User: The target is a DUF3263 domain-containing protein from Streptomycetaceae.

Target sequence: MTVDTPDPAPSEDPDGQVGAPDPESDPDPEAGLSERDLAVLAVERRGWPGPGAKERAIRERLGLSPTRYYQQLNALLDDPRALEHDPVTVNRLRRIRDERRGRR

Starting antibody Fv, each chain numbered sequentially: VH: EVQLVESGGGLVKPGGSLKLSCAASGFTFSEFHMSWVRQTPEKRLEWVAMIRAGGNKQYYPDSVKGRFTISRDNAKNTLYLQMSSLRSEDTAMYYCARHLFFRFIAYWGQGTLVTVSA VL: DIQMTQSPASQSASLGESVTITCLASQTRGDSVAWYQQKPGKSPQLLIYAANDLLDGVPSRFSGSGSGTKFSFKISSLQAEDFVSYYCQQGYKKLLTFGGGTKLEIK

Predicted starting complex, target first:
């Protein structure tokens, strides 16, 4: 478990679901990442008590199977808009992916 | 298992008031945005209210703004819709709805019928 | 006011065929569109969100596409249970708006 206080991670927006952008602040969906893409990054920013908790959240809150989720995450890590939006998360995950592929 | 059970529908005269309730179970209610969506007798679907997970922000279309109030009690896992100044065009099946993200709806209740008739 | 124009309102087709239903948004929407199925006597159920993402558990014969103002929903290899009603829905800023619906009937 990465943290002792899992609540209130699902409410990063004090009045919202994890990864849900505020619709009043979402100015141009054509110019940026989709709501699903933002939610994927938000799931990855958060620490999870275990893989089961993460999988349940992926299915329940994103509506994706874990297989589809990781396919989407992998594509998102190569999207320059994702890097621009959240460089810390994207660079961290790229490093993890590169290490798993045996690259240094 | 996600369950949403609406209640409080019925027959009411124009100008009247009615309060709908939705009992939620099978998920952490306080973590999800919730809406009321209605279906008219002509089968049109109309979103009528949304409330954020924490309850401090609500949204309405112009057609009901000022007449309907959405609220939630996260301690009781209950969503509410207070309707006032009811009109015949408010006649519909009212669904309690749990959001997927901010813009989509993943789970719907079975609905409660509201009929506004003289 | 935001509108979704869904067409056709009614469509006949045979088992095994493919059909396409279209929604036009009055303003640009990126991929903030969902598709719902409603069986008679039941509440709507989400099939596709974000224009082309199938909800977990939805059969792969359902698909969605489009961006901007034009969105398409396709059912390939129609099965008997598919002859029901379908709705598109968009979310923009603080509004959710549904299309008028399409009733799919067996020929």
């Amino acid at each position: 478990m990465t943290v002792d206080t899992p609540d209130p991670a699902p409410s990063e927006d004090p009045d919202g679901q994890v990864g849900a952008p505020d619709p009043e602040s979402d100015p141009d969906p054509e110019a940026g990442l989709s709501e699903r893409d933002l939610a994927v990054l938000a799931v990855e920013r958060r620490g999870w008590p275990g893989p089961g908790a993460k999988e349940r959240a992926i299915r329940e809150r994103l509506g994706l199977s874990p297989t589809r989720y990781y396919q989407q995450l992998n594509a998102l890590l190569d999207d320059p808009r994702a890097l621009e939006h959240d460089p810390v998360t994207v660079n961290r995950l790229r490093r993890i992916r590169d290490e798993r592929r045996g690259r240094r | 298992e996600v369950q949403l059970v609406e209640s409080g529908g019925g027959l009411v005269k124009p100008g009247g008031s009615l309060k709908l309730s939705c009992a939620a179970s099978g998920f952490t209610f306080s973590e999800f945005h919730m809406s009321w969506v209605r279906q008219t007798p002509e089968k049109r679907l109309e979103w009528v209210a949304m409330i954020r997970a924490g309850g401090n922000k609500q949204y309405y279309p112009d057609s009901v703004k000022g007449r309907f109030t959405i609220s939630r009690d996260n301690a009781k896992n209950t969503l509410y819709l207070q309707m006032s100044s009811l009109r015949s065009e408010d006649t519909a099946m009212y669904y309690c709805a749990r959001h997927l993200f901010f813009r989509f709806i993943a789970y719907w209740g079975q609905g409660t019928l509201v009929t506004v008739s003289a | 006011d935001i509108q979704m124009t869904q067409s056709p309102a009614s469509q006949s087709a045979s088992l095994g065929e493919s059909v396409t239903i279209t929604c036009l948004a009055s303003q640009t929407r990126g991929d903030s569109v969902a598709w719902y199925q409603q069986k008679p006597g039941k509440s709507p159920q989400l099939l596709i969100y974000a224009a082309n993402d199938l909800l977990d558990g939805v059969p792969s014969r359902f698909s969605g596409s489009g961006s901007g103002t034009k969105f398409s929903f396709k059912i390939s290899s129609l099965q008997a249970e598919d002859f029901v009603s379908y709705y598109c829905q968009q979310g923009y800023k603080k509004l959710l708006t549904f299309g008028g619906g399409t009733k799919l009937e067996i020929k």

Model: All structures and binding outcomes here are predictions from modeled complexes, not measurements.

User: The first candidate combines heavy-chain A53S with light-chain D53Y. What happens?

Model: The starting antibody has no reliable pose, so neither original residue has assignable contacts. Predicted binding is essentially unchanged. The placement stays uncertain, and neither mutation is kept.

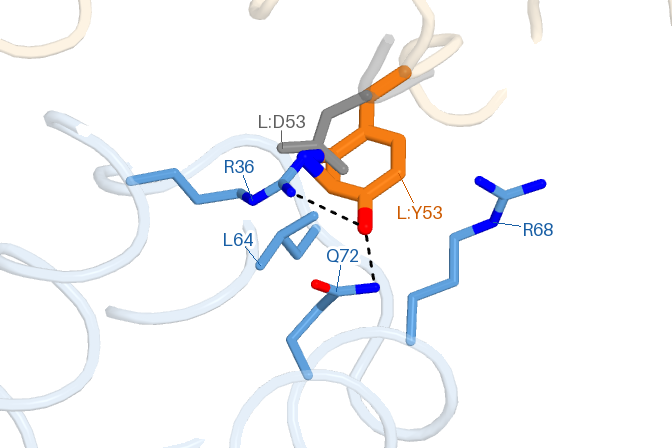
Light-chain D53Y near target Arg36 and Leu64, with the old side chain gray, the new one orange and target residues blue. Dashes in these pictures mark polar contacts in a single prediction; a bond that most other predictions lack is treated as absent in the text.

User: What about heavy-chain L100D, in CDR-H3?

Model: Leu100 likewise has no dependable contacts. Predicted affinity falls, and with the pose still unresolved, the contacts offer no explanation. The starting antibody remains the current lead.

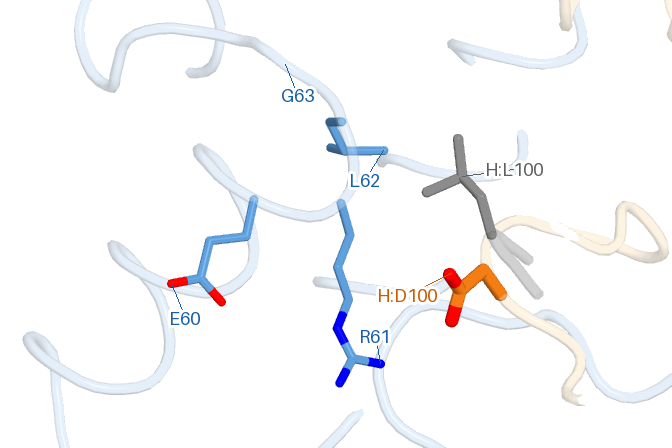
Heavy-chain L100D near target Glu60, Arg61 and Leu62.

User: And heavy-chain G54S in CDR-H2, together with F102S in CDR-H3?

Model: Neither old residue has a settled partner. The pair is predicted to boost binding and becomes the current lead. A pose emerges in which Ser102 rests against target Pro23 and hydrogen-bonds to target Glu35 through both backbone and side chain. Ser54 makes no consistent contact. A small hydroxyl plausibly suits that carboxylate better than a phenyl ring does, though neither mutation is tested alone.

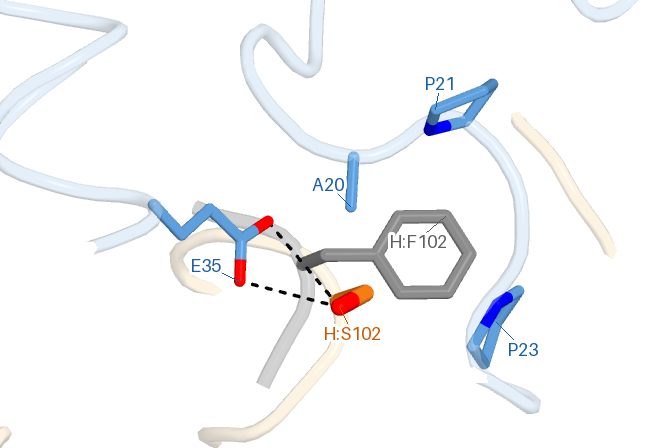
Heavy-chain F102S near target Pro23 and Glu35.

User: Next door is heavy-chain F101L. What does that do?

Model: Phe101 lies against target Glu35, Arg36, Ala39 and Leu62, and its backbone hydrogen-bonds to target Gln17. With leucine, predicted affinity rises, and the mutation carries forward. Leu101 keeps only the Glu35 and Arg36 contacts, but heavy-chain His33 now bonds to Gln17, and light-chain Tyr49 packs against target Leu62 and Leu64. The smaller side chain may let its neighbors settle closer.

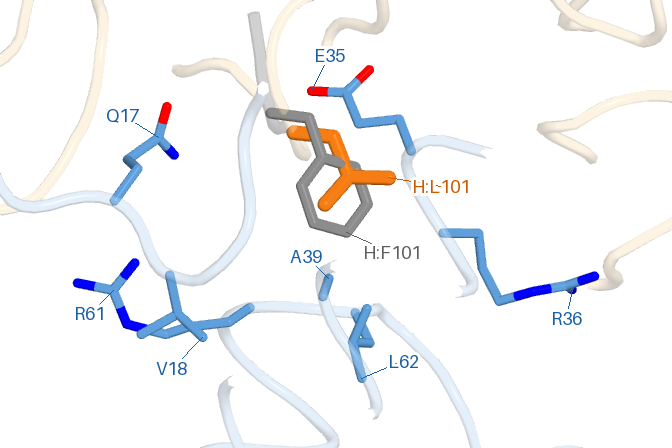
Heavy-chain F101L near target Glu35, Arg36, Ala39 and Leu62.

User: How does light-chain D56N with K94P fare?

Model: Asp56, in CDR-L2, forms a salt bridge with target Arg59, bonds backbone to backbone with Gly63 and touches Ser65. Lys94, in CDR-L3, only grazes target Pro23 and Glu24. Predicted binding stays about level, so neither is adopted. Asn56 gives up the salt bridge but keeps the backbone bond and adds packing on Leu64, while Pro94 has no lasting contact. That salt bridge may be dispensable.

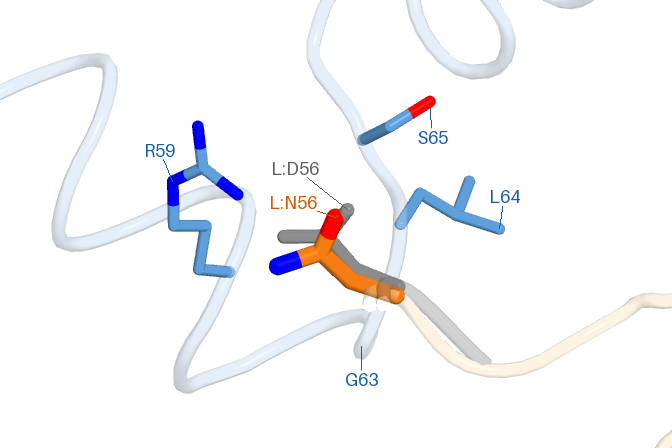
Light-chain D56N near target Arg59, Gly63 and Ser65, with the old binder laid onto the new pose.

User: What if heavy-chain CDR-H3 takes R103S?

Model: Arg103 pairs with target Glu35, bonds to the Ser25 backbone and leans on Pro27. Predicted affinity barely moves, and the current lead keeps arginine. Ser103 still hydrogen-bonds to Glu35, which may be enough in this setting.

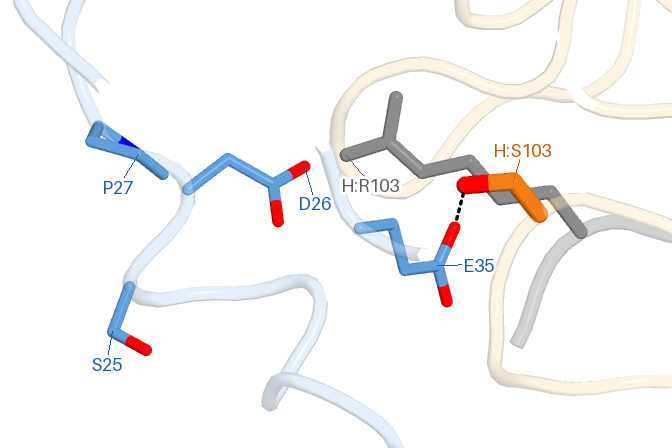
Heavy-chain R103S near target Ser25, Pro27 and Glu35.

User: Light-chain Y49K is a framework mutation. Does it matter?

Model: Tyr49 covers target Leu62 and Leu64 and hydrogen-bonds to the Leu62 backbone. Predicted binding is sharply reduced, so tyrosine stays. Lys49 preserves the hydrogen bond but packs on target Gly63 instead of the leucines, and light-chain Asp56 loses its backbone bond to Gly63. A flexible, charged side chain probably cannot replace the ring against this hydrophobic patch.

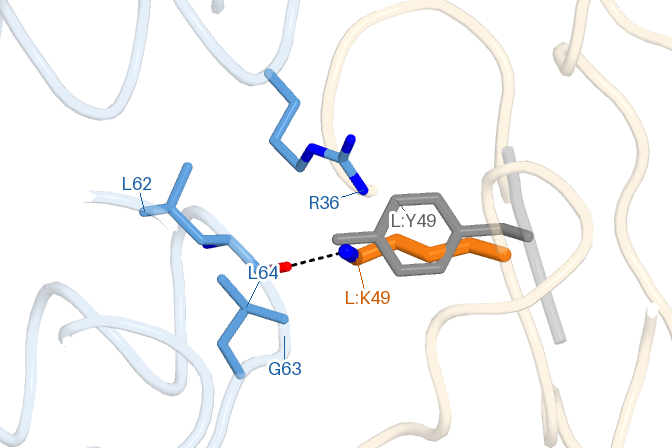
Light-chain Y49K near target Leu62, Gly63 and Leu64.

User: What comes of light-chain D53R plus D56E, both in CDR-L2?

Model: Asp53 forms a salt bridge with target Arg36 and touches Leu64, while Asp56 engages target Arg59, Gly63 and Ser65. Predicted affinity falls steeply, and the pair is discarded. The model no longer finds a reliable pose. Arg53 could repel Arg36, and the longer Glu56 could fit poorly, but their effects cannot be separated.

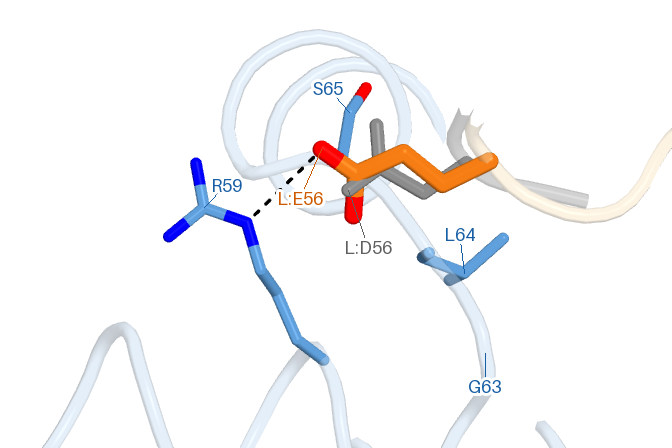
Light-chain D56E near target Arg59, Gly63 and Ser65.

User: How about heavy-chain F27L with light-chain K94Y?

Model: Phe27, in CDR-H1, just brushes target Glu60, and Lys94 skims target Pro23 and Glu24. Predicted binding is improved, making this the current lead. Leu27 remains peripheral, while Tyr94 forms a backbone-to-backbone hydrogen bond with Pro23. Heavy-chain His33 moves from target Gln17 to Ala20, Pro21 and Pro23. A better seat for this proline-rich loop may explain the gain, but neither mutation can take sole credit.

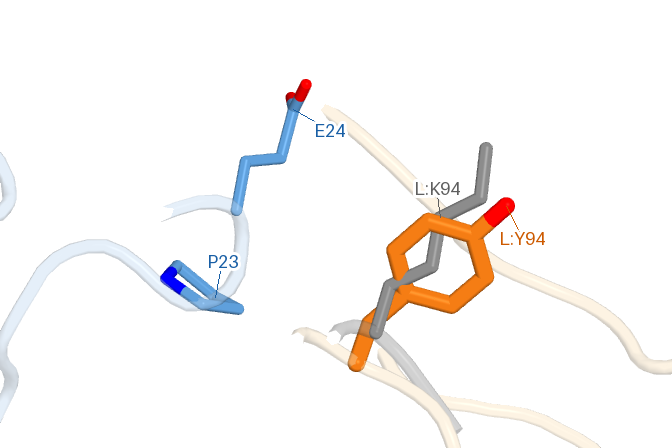
Light-chain K94Y near target Pro23 and Glu24.

User: What does heavy-chain R103S do in this background?

Model: Arg103 now forms salt bridges with both target Asp26 and Glu35, and still bonds to the Ser25 backbone. This time serine is predicted to diminish binding, so it is not kept. Ser103 holds only Glu35, and heavy-chain His33 loses target Ala20, Pro21 and Pro23. Arginine's reach and charge seem to matter more once it helps hold the loop in this arrangement.

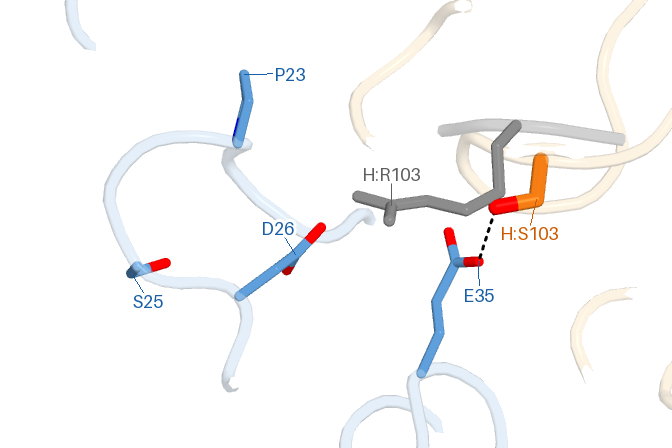
Heavy-chain R103S near target Ser25, Asp26 and Glu35.

User: And light-chain D53T on its own?

Model: Asp53 has its salt bridge to target Arg36 and its contact with Leu64. Predicted affinity rises, and threonine joins the current lead. Thr53 hydrogen-bonds to Arg36, light-chain Tyr49 shifts from Leu64 to Arg36, and light-chain Thr28 gains a hydrogen bond to target Glu30. A small neutral residue may satisfy the arginine at a lower cost in shed water, while removing negative charge near an acidic target.

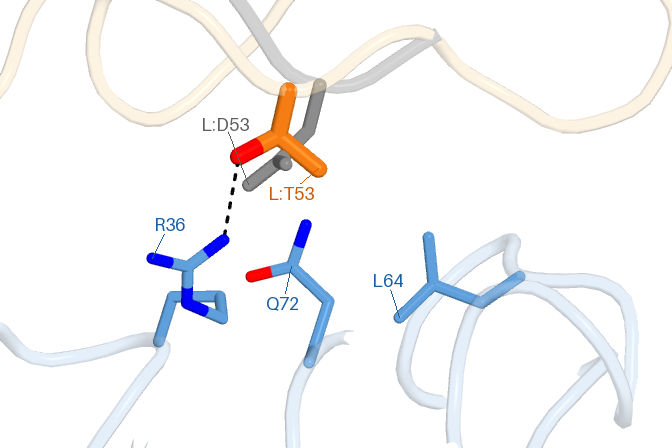
Light-chain D53T near target Arg36 and Leu64.

User: What follows from heavy-chain N56H, in CDR-H2?

Model: Asn56 makes only glancing contact with target Asp15. Predicted binding is much the same, and asparagine stays. His56 merely skirts target Pro14 and Asp15, so this position probably contributes little.

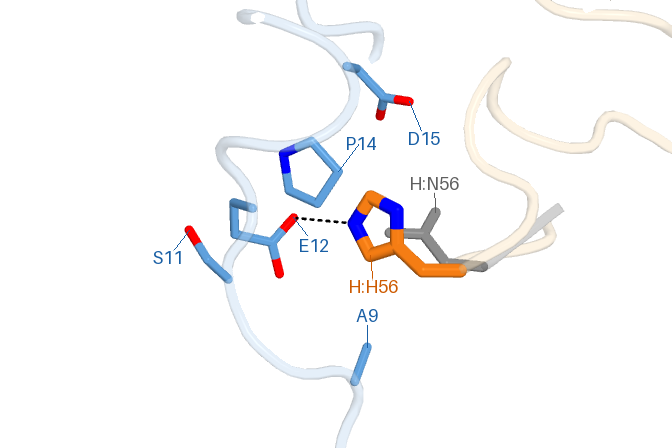
Heavy-chain N56H near target Pro14 and Asp15.

User: Suppose heavy-chain L27F and L101F restore both phenylalanines?

Model: Leu27 hardly reaches target Glu60, whereas Leu101 nestles among target Gly19, Pro21, Glu35 and Arg36. The pair is predicted to diminish binding greatly, so both leucines remain. Phe27 is still marginal. Phe101 trades Gly19 and Pro21 for target Ala39 and Leu62, while heavy-chain Tyr59 loses target Pro23 and heavy-chain Arg103 loses target Ser25. The ring may displace the target loop, consistent with the earlier F101L result, although position 27 could contribute.

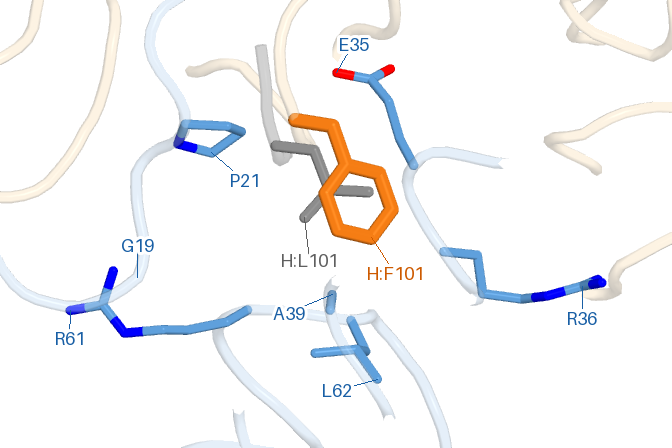
Heavy-chain L101F near target Gly19, Pro21, Glu35, Arg36 and Leu62.

User: What about a hydrophobic substitution, light-chain Y49L?

Model: Tyr49 now lies against target Arg36 and Leu62 and bonds to the Leu62 backbone. Predicted affinity drops heavily, and the current lead is retained. Leu49 scarcely reaches Leu62 and makes no hydrogen bond. Lysine kept that bond and leucine keeps the hydrophobicity, yet neither substitutes, suggesting the site needs tyrosine's broad ring and polar tip together.

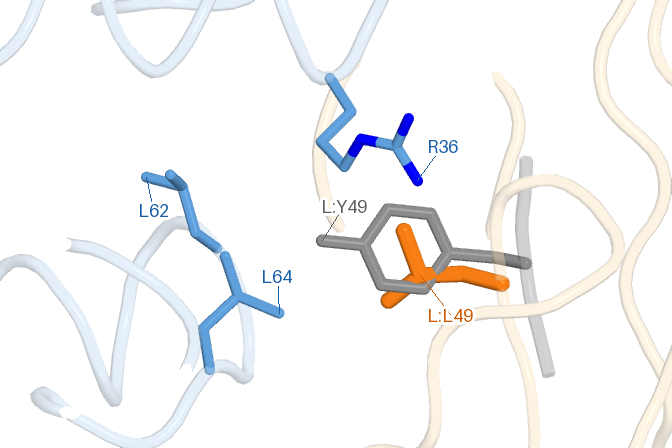
Light-chain Y49L near target Arg36 and Leu62.

User: And heavy-chain H33I with L100D?

Model: His33, in CDR-H1, packs against target Ala20 and Pro23 and bonds to the Pro21 backbone. Leu100 lightly touches target Arg61 and Leu62. Predicted binding is greatly reduced, and neither mutation is kept. No dependable pose remains. Isoleucine cannot make histidine's side-chain hydrogen bonds, but L100D was already unfavorable alone, so either or both may be responsible.

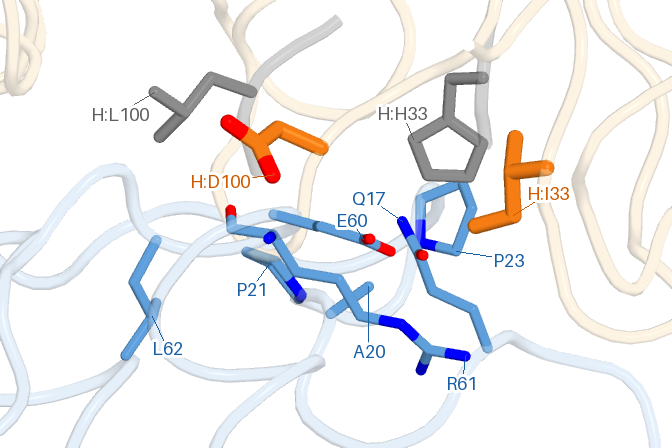
Heavy-chain H33I and L100D near target Ala20, Pro21, Pro23, Arg61 and Leu62.

User: Which design comes out best, and what does this target want?

Model: The best carries heavy-chain F27L, G54S, F101L and F102S with light-chain D53T and K94Y. Its predicted binding is far better than the starting antibody's, with moderate confidence in the modeled interface.

Final sequence: VH: EVQLVESGGGLVKPGGSLKLSCAASGLTFSEFHMSWVRQTPEKRLEWVAMIRASGNKQYYPDSVKGRFTISRDNAKNTLYLQMSSLRSEDTAMYYCARHLLSRFIAYWGQGTLVTVSA VL: DIQMTQSPASQSASLGESVTITCLASQTRGDSVAWYQQKPGKSPQLLIYAANTLLDGVPSRFSGSGSGTKFSFKISSLQAEDFVSYYCQQGYKYLLTFGGGTKLEIK

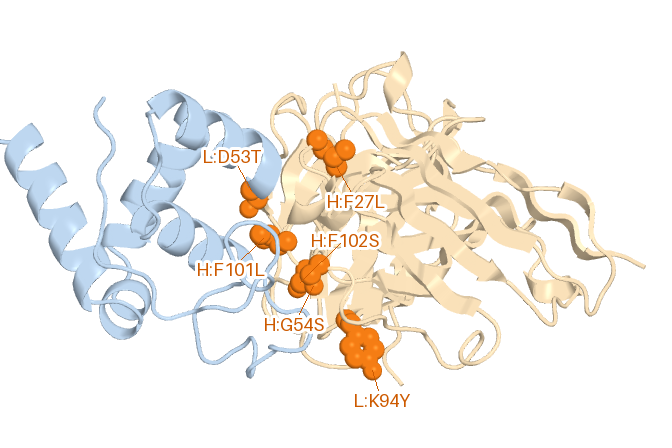
The whole final complex, with the target pale blue, the binder pale orange and side chains that differ from the start as orange spheres.

The predictions favor gripping the target's acidic, proline-rich loop along with its helical surface. On the loop, heavy-chain His33 and Tyr59 pack against target Pro23, and light-chain Tyr94 bonds to its backbone. Positive side chains meet the acids: heavy-chain Arg52 and Lys57 pair with target Glu24, and Arg52 also reaches Asp15 and Asp22. Heavy-chain Ser54 ends up hydrogen-bonding to Asp15.

Around target Glu35 and Arg36, the preferred heavy-chain residues are a compact hydrophobic leucine at 101, a small hydrogen-bonding serine at 102 and a long, positive arginine at 103. On the light chain, neutral Thr53 suits Arg36, Tyr49 supplies a ring and hydroxyl against Arg36 and Leu62, and position 56 bonds through its backbone to target Gly63.

The predictions argue against lysine or leucine at light-chain 49 and, on the heavy chain, phenylalanine at 101, aspartate at 100 and serine at 103 in this arrangement. They also disfavor light-chain D53R with D56E, and heavy-chain H33I with L100D, as pairs.